Designing a nanobody against a Xanthomonadaceae LprI family lysozyme inhibitor

Target: MEANNRDAAVLRPDYQACIAASGGVTPVMQDCIEAEAEFQAGRLASVYAKLLALLSAGNRAALESEQSAWMREKDAACAWNADEEGQGQRLEGNECALQMTASRADTLEKRLQSP

Starting nanobody, numbered sequentially along the chain: QVQLVESGGGLVQPGGSLRLSCAASGSIFSLSSMGWYRQAPGKQRELVAHITVGGLMFYADSVKGRFTISRDNAKNTVYLQMNSLKPEDTAVYYCNEKRRFSRTGDGLTPVKYNSWGQGTQVTVSS

Computed backbone of the complex, before any changes:
Amino acid sequence: MEANNRDAAVLRPDYQACIAASGGVTPVMQDCIEAEAEFQAGRLASVYAKLLALLSAGNRAALESEQSAWMREKDAACAWNADEEGQGQRLEGNECALQMTASRADTLEKRLQSP
Amino acid sequence: QVQLVESGGGLVQPGGSLRLSCAASGSIFSLSSMGWYRQAPGKQRELVAHITVGGLMFYADSVKGRFTISRDNAKNTVYLQMNSLKPEDTAVYYCNEKRRFSRTGDGLTPVKYNSWGQGTQVTVSS
Repeated sequence: MEANNRDAAVLRPDYQACIAASGGVTPVMQDCIEAEAEFQAGRLASVYAKLLALLSAGNRAALESEQSAWMREKDAACAWNADEEGQGQRLEGNECALQMTASRADTLEKRLQSP
Repeated sequence: QVQLVESGGGLVQPGGSLRLSCAASGSIFSLSSMGWYRQAPGKQRELVAHITVGGLMFYADSVKGRFTISRDNAKNTVYLQMNSLKPEDTAVYYCNEKRRFSRTGDGLTPVKYNSWGQGTQVTVSS
């Protein structure tokens, strides 16, 4: 497995180690994804709250609208389709959501650095 | 437009090995899930192996332990190493690229991308 995926979000080394140790066992891989997803969701929530605290009322409303739209986009993009690929689709959908969440956190962190 | 080009197919004796390659041009390859499918005459196309954006790997039961999927994002290429080949592995093998999102600026935008190669013939015969 190549660890340096240039366009995908950079996840913690703990996640990568968890997946490597899983031996490809689906419940273990799902646990790995859940743990990293919890971390990245927390990271996103933290940076989102910081950004809201810095913004004017109008800009706060705009960011709230953006975040709602982003969540709908994430849910749509990461929906799994049992008709195509069977049981692995749920795991891949969860990986998709993890990647989008980490990427969103990266985006908002950059905005926090460039008010 | 993305183009997927398979290579590495051919005629091999039972017990032999082949390595298939699929090169993707013009693609955001690192955001793509890649797969190998096969279709034997008179049969439906079936999944052989699949590798996700994050490197999760899935295999059909019939090939587990014999086939290995891998990817090289620097070369925009996915591979299928096929060992211990059997006559029932005879088929046209197709490369597949799926993408659920694309990078737009600093963010990711949902897409529905699904592309297929033209196929490469693998024949396992004494």

All structures and outcomes here are computed predictions about the binding interface, not measurements.

What does p.Leu31Arg + p.Arg100Gln do to the starting nanobody?

Prediction: It ranks lower, with no reliable placement on the target. Originally, CDR1's Leu31 touches target Asp7, while CDR3's Arg100 meets target Cys96 and hydrogen-bonds to the Ala79 backbone. Shorter glutamine may not reach as far, but either mutation could be responsible.

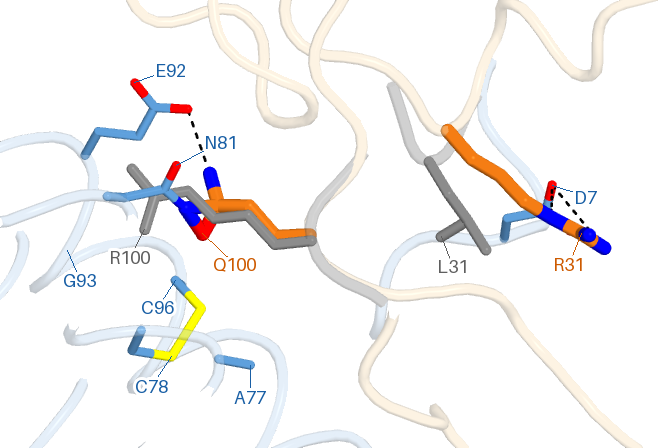
Mutations p.Leu31Arg + p.Arg100Gln near target Asp7 and Cys96, with old side chains gray, new ones orange and target residues blue. Each close-up shows one of several predicted models, with close polar atoms joined by dashes; a bond that most other predictions lack is treated as absent in the text.

How does p.Ser30Tyr + p.Arg103Phe fare?

Prediction: The pair is expected to hurt, and the binding arrangement becomes uncertain. Binder Ser30 (CDR1) and Arg103 (CDR3) both hydrogen-bond to target Asp7 in the parent sequence. Bulky rings may suit this polar spot poorly.

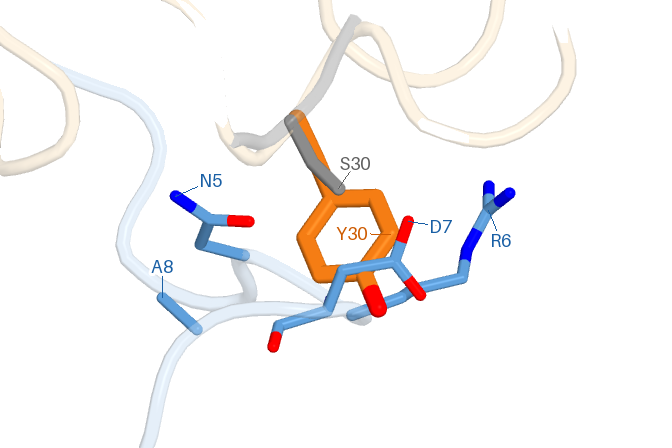
Mutation p.Ser30Tyr laid onto the earlier pose, near target Asn5 and Asp7.

What follows from p.Leu31His + p.Leu56Ile?

Prediction: Predicted affinity falls, without a dependable model of the complex. Besides replacing the leucine against target Asp7, this reshapes CDR2's Leu56, which lies against target Ile19, Leu91 and Glu95. Isoleucine branches closer to the backbone and may fit differently there.

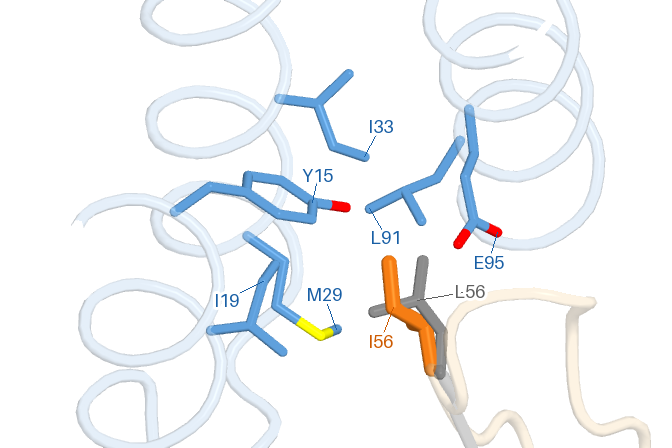
Mutation p.Leu56Ile near target Ile19, Leu91 and Glu95.

What about p.Ser33Gly + p.Leu108Arg?

Prediction: This is predicted to be harmful, leaving the nanobody's position unresolved. Glycine lacks the hydroxyl that CDR1's Ser33 offers target Glu92. In CDR3, a charge replaces the leucine resting against target Met100 and Ser103. Either loss could matter.

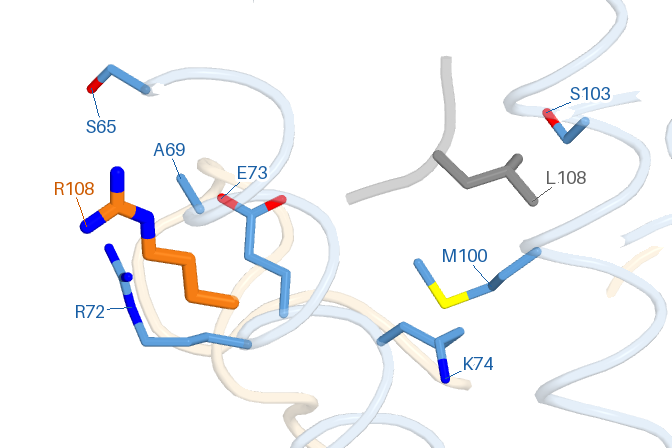
Mutation p.Leu108Arg laid onto the earlier pose, near target Met100 and Ser103.

What happens with p.Thr52Ile in CDR2?

Prediction: Predicted affinity rises sharply, and this becomes the parent sequence. Threonine touched target Glu92 and hydrogen-bonded to Glu95; isoleucine lies against both and Leu91. Binder His50 and Gly54 also lose hydrogen bonds, while framework Leu47 gains target Gly88 and Gln89. Covering leucine and the glutamates' carbon stems apparently outweighs those bonds.

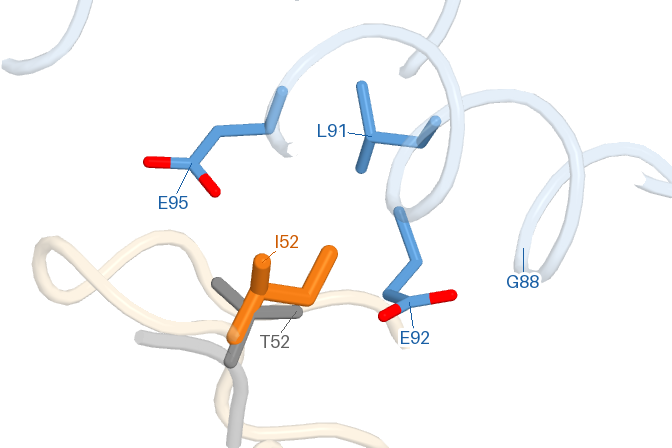
Mutation p.Thr52Ile among target Leu91, Glu92 and Glu95.

How does p.Leu31Tyr compare with that parent sequence?

Prediction: It ranks lower. Leucine at this CDR1 position touches target Asp7 and Ala8, whereas tyrosine keeps only Asp7. Together with the arginine and histidine variants, this suggests a preference for a modest aliphatic side chain.

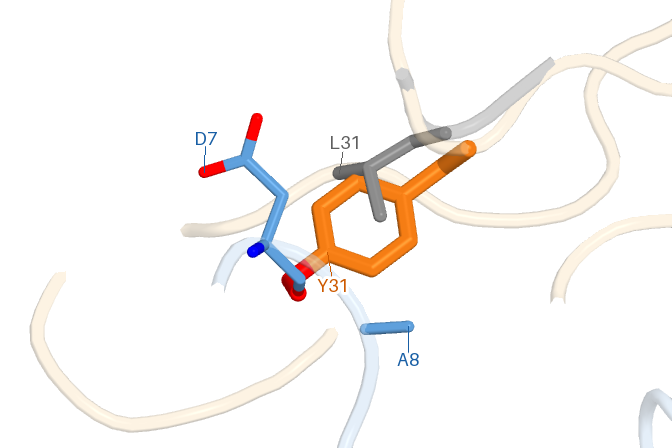
Mutation p.Leu31Tyr beside target Asp7 and Ala8.

What does p.Phe101Ile + p.Pro110Leu do in CDR3?

Prediction: Predicted affinity decreases steeply. Isoleucine keeps phenylalanine's contacts with target Cys96 and Met100 but misses Gln99. Leu110 gains a backbone hydrogen bond to target Glu73 but loses proline's contact with Met100. Binder Asp106 also loses its salt bridge to target Lys110. Removing a broad ring and a rigid proline may loosen the loop.

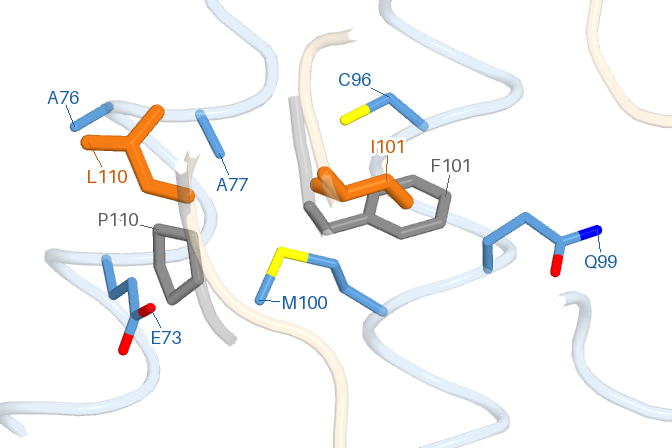
Mutations p.Phe101Ile + p.Pro110Leu near target Glu73, Cys96, Gln99 and Met100.

And p.Phe101Glu alone?

Prediction: It ranks far lower, with no trustworthy binding geometry. The ring covered target Cys96, Gln99 and Met100, a largely nonpolar patch where burying a negative charge is probably costly.

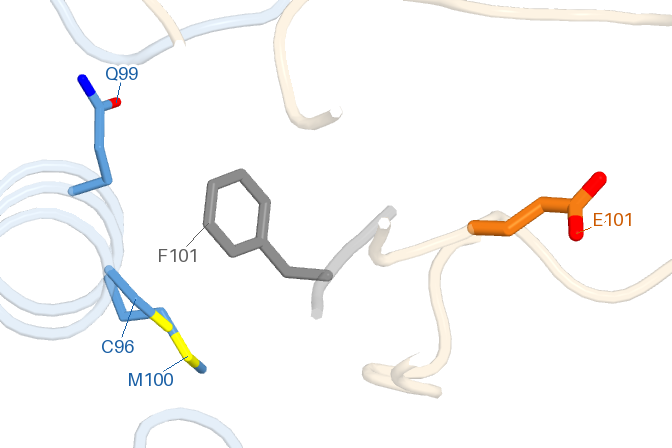
Mutation p.Phe101Glu laid onto the earlier pose, near target Cys96, Gln99 and Met100.

Where does p.Met57Ile + p.Phe101Tyr stand?

Prediction: It ranks higher, and both mutations enter the parent sequence. Tyrosine preserves the ring's contacts and adds a hydrogen bond to target Glu95. CDR2 position 57 only grazes target Met29 before and after. The hydroxyl is the likelier contributor, though it is not tested alone.

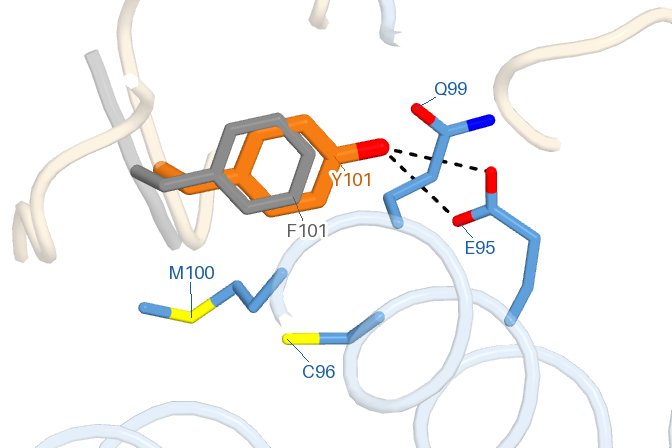
Mutation p.Phe101Tyr beside target Glu95, Cys96, Gln99 and Met100.

What is the effect of p.Ser30Leu + p.Leu56Val?

Prediction: This is expected to hurt badly. Binder position 30 loses hydrogen bonds to target Asn5 and Asp7, leaving leucine only brushing Asp7. Shorter Val56 retains target Ile19 but not Glu95. Both polar anchoring and reach seem to suffer.

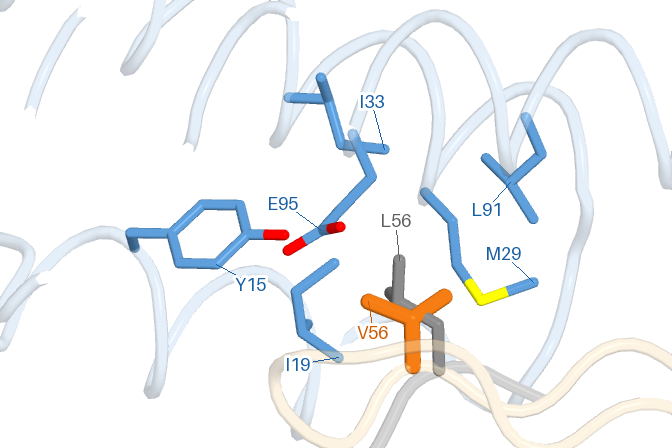
Mutation p.Leu56Val near target Ile19 and Glu95.

How does p.Ile52Ser fare?

Prediction: Predicted affinity falls sharply. Serine hydrogen-bonds to target Glu95, and the bonds from binder His50 and Gly54 return. However, isoleucine's packing against target Leu91, Glu92 and Glu95 disappears, and binder Leu47 and Phe58 lose contacts. Nonpolar bulk again appears more valuable here than hydrogen bonds.

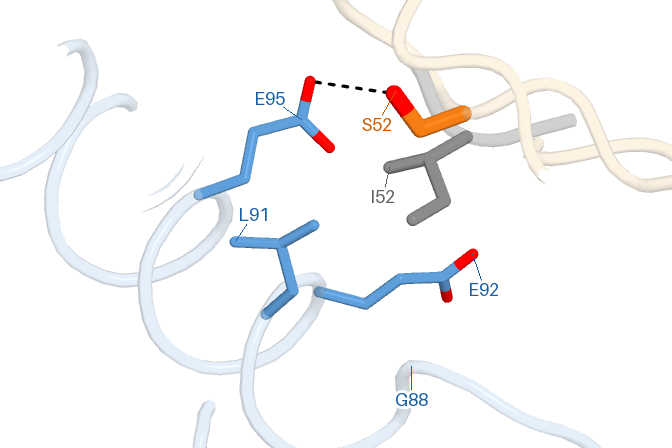
Mutation p.Ile52Ser among target Leu91, Glu92 and Glu95.

What comes of p.Val53Tyr + p.Gly107Leu?

Prediction: The pair ranks much lower. In CDR2, valine only skirted the target, while tyrosine reaches its Ala8 and Gln99. CDR3 position 107 stays marginal, near target Thr107, and binder Phe58 loses target Thr26. These contacts do not explain so large a drop.

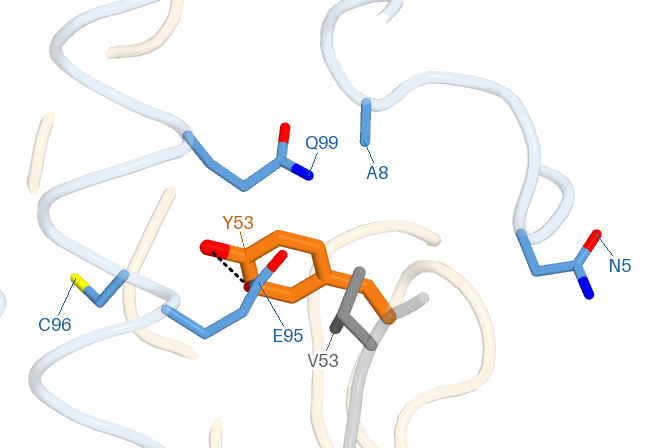
Mutation p.Val53Tyr near target Ala8 and Gln99.

What about p.Ile52Thr + p.Arg103Tyr?

Prediction: Predicted affinity decreases, and the nanobody shifts on the target. Thr52 regains its hydrogen bond to target Glu95 but gives up Leu91. Binder Tyr103 bonds to target Ser103, abandoning arginine's hold on Asp7. The reversion fits earlier results at position 52, though tyrosine may contribute too.

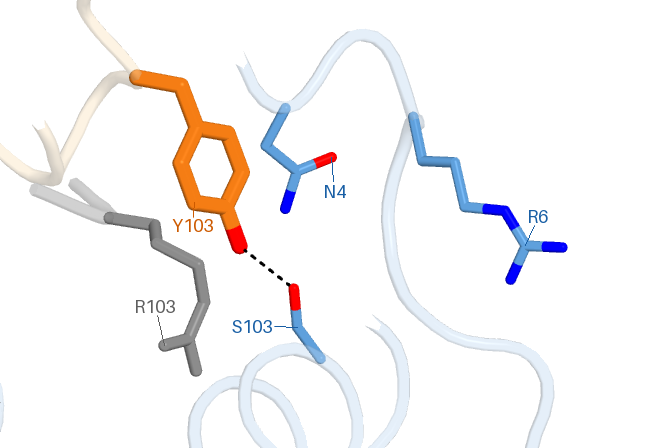
Mutation p.Arg103Tyr near target Arg6 and Ser103, with the old binder laid onto the new pose.

What does p.Phe58Ile + p.Lys98Arg do?

Prediction: It is predicted to be harmful. In CDR3, lysine scarcely reached target Glu92, whereas arginine forms salt bridges with Glu85 and Glu92. In CDR2, isoleucine keeps target Gly88 and gains Leu91 but loses Thr26 and Gln87. Losing the flat ring may cost more than the charge pairing returns.

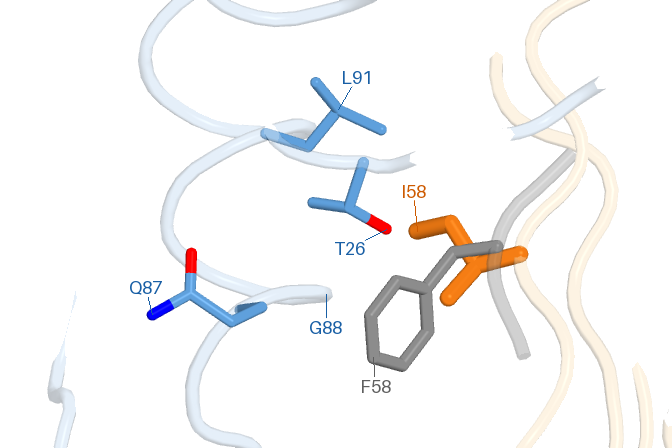
Mutation p.Phe58Ile near target Thr26, Gln87, Gly88 and Leu91.

How does p.Leu56Met + p.Ile57Tyr + p.Lys98Arg compare?

Prediction: Predicted affinity increases, and all three are carried forward. Met56 adds target Met29, Ile33 and Leu91 to leucine's Ile19 and Glu95. Tyr57 only brushes target Gly24 and Met29, while Arg98 forms a salt bridge with target Glu85. No mutation can be credited individually, but arginine's presence here points toward Ile58 as the previous trial's problem.

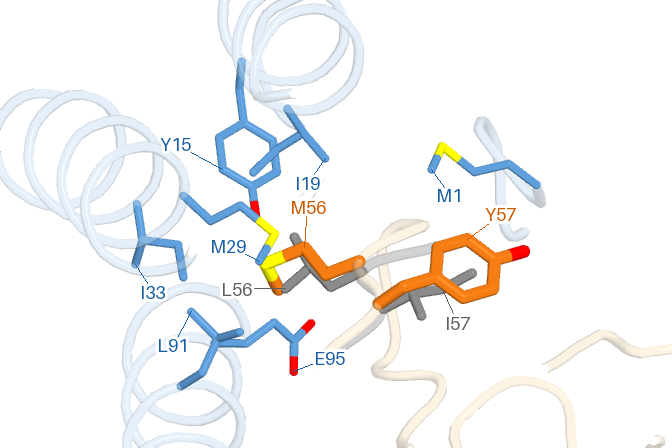
Mutations p.Leu56Met + p.Ile57Tyr near target Ile19, Met29, Ile33 and Leu91.

What happens with p.Ser33Arg + p.Pro110Trp?

Prediction: It ranks far lower, and no convincing complex emerges. Binder Ser33 hydrogen-bonded to target Glu92, and Pro110 nestled against target Glu73, Ala77 and Met100. Both replacements are much larger and may not fit, even though arginine's charge complements glutamate.

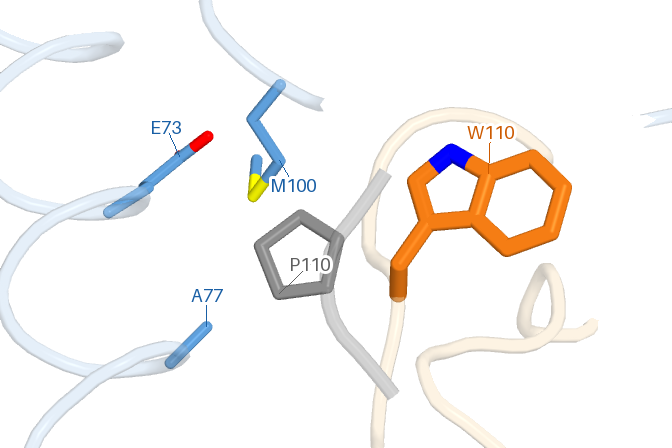
Mutation p.Pro110Trp laid onto the earlier pose, near target Glu73, Ala77 and Met100.

What is the effect of p.Met56Leu + p.Gly107Ser?

Prediction: The pair is expected to help and is kept. Leucine retains all of methionine's contacts, so the wider coverage does not require methionine. Ser107, like glycine, only skims target Ser103 and Thr107, while binder Tyr57 settles against target Gly24. The contacts leave the gain largely unexplained.

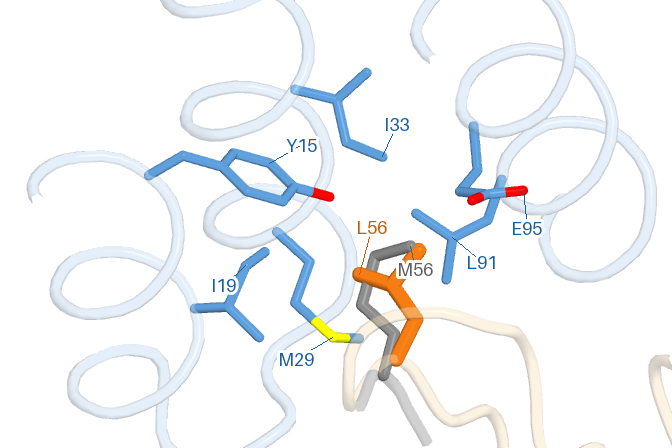
Mutation p.Met56Leu among target Ile19, Met29, Ile33, Leu91 and Glu95.

The best design overall carries p.Thr52Ile + p.Met57Tyr + p.Lys98Arg + p.Phe101Tyr + p.Gly107Ser. It ranks far higher than the start, with a confidently predicted interface.

Final sequence: QVQLVESGGGLVQPGGSLRLSCAASGSIFSLSSMGWYRQAPGKQRELVAHIIVGGLYFYADSVKGRFTISRDNAKNTVYLQMNSLKPEDTAVYYCNERRRYSRTGDSLTPVKYNSWGQGTQVTVSS

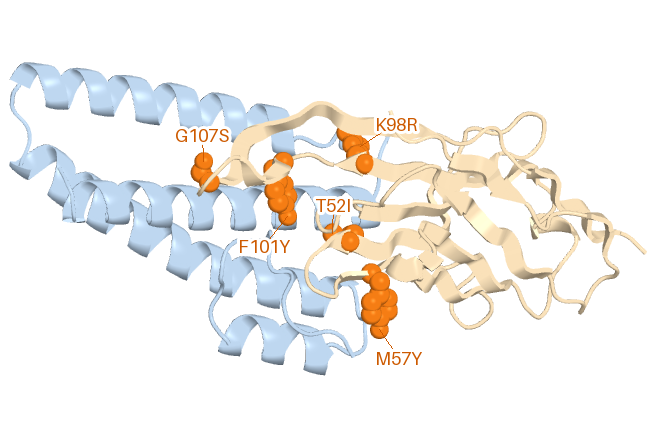
The final complex, with the target pale blue, the binder pale orange and side chains differing from the start as orange spheres.

The predictions favor a binder that covers the target's helical face with well-fitted nonpolar side chains. The clearest preference is isoleucine at binder position 52, against target Leu91, Glu92 and Glu95. Position 56 suits leucine or methionine reaching toward target Ile19, Met29 and Ile33. Rings are favored at 58, over target Gln87 and Gly88, and at 101, over target Cys96, Gln99 and Met100, where tyrosine can also bond to Glu95.

Around this core, the favored design holds target Asp7 with Ser30, Leu31 and Arg103, Glu92 with Ser33 and Arg100, Glu85 with Arg98, and Lys110 with Asp106. It also keeps binder Leu108 and Pro110 against the target. Much of this evidence comes from combined mutations, so individual roles are less certain.

The predictions argue against small polar residues at binder position 52, a negative charge at 101 and tyrosine at 31. More tentatively, they disfavor valine or isoleucine at 56 and added bulk at 30, 33, 53, 107 and 110. A new hydrogen bond or salt bridge does not appear to make up for lost packing on this target.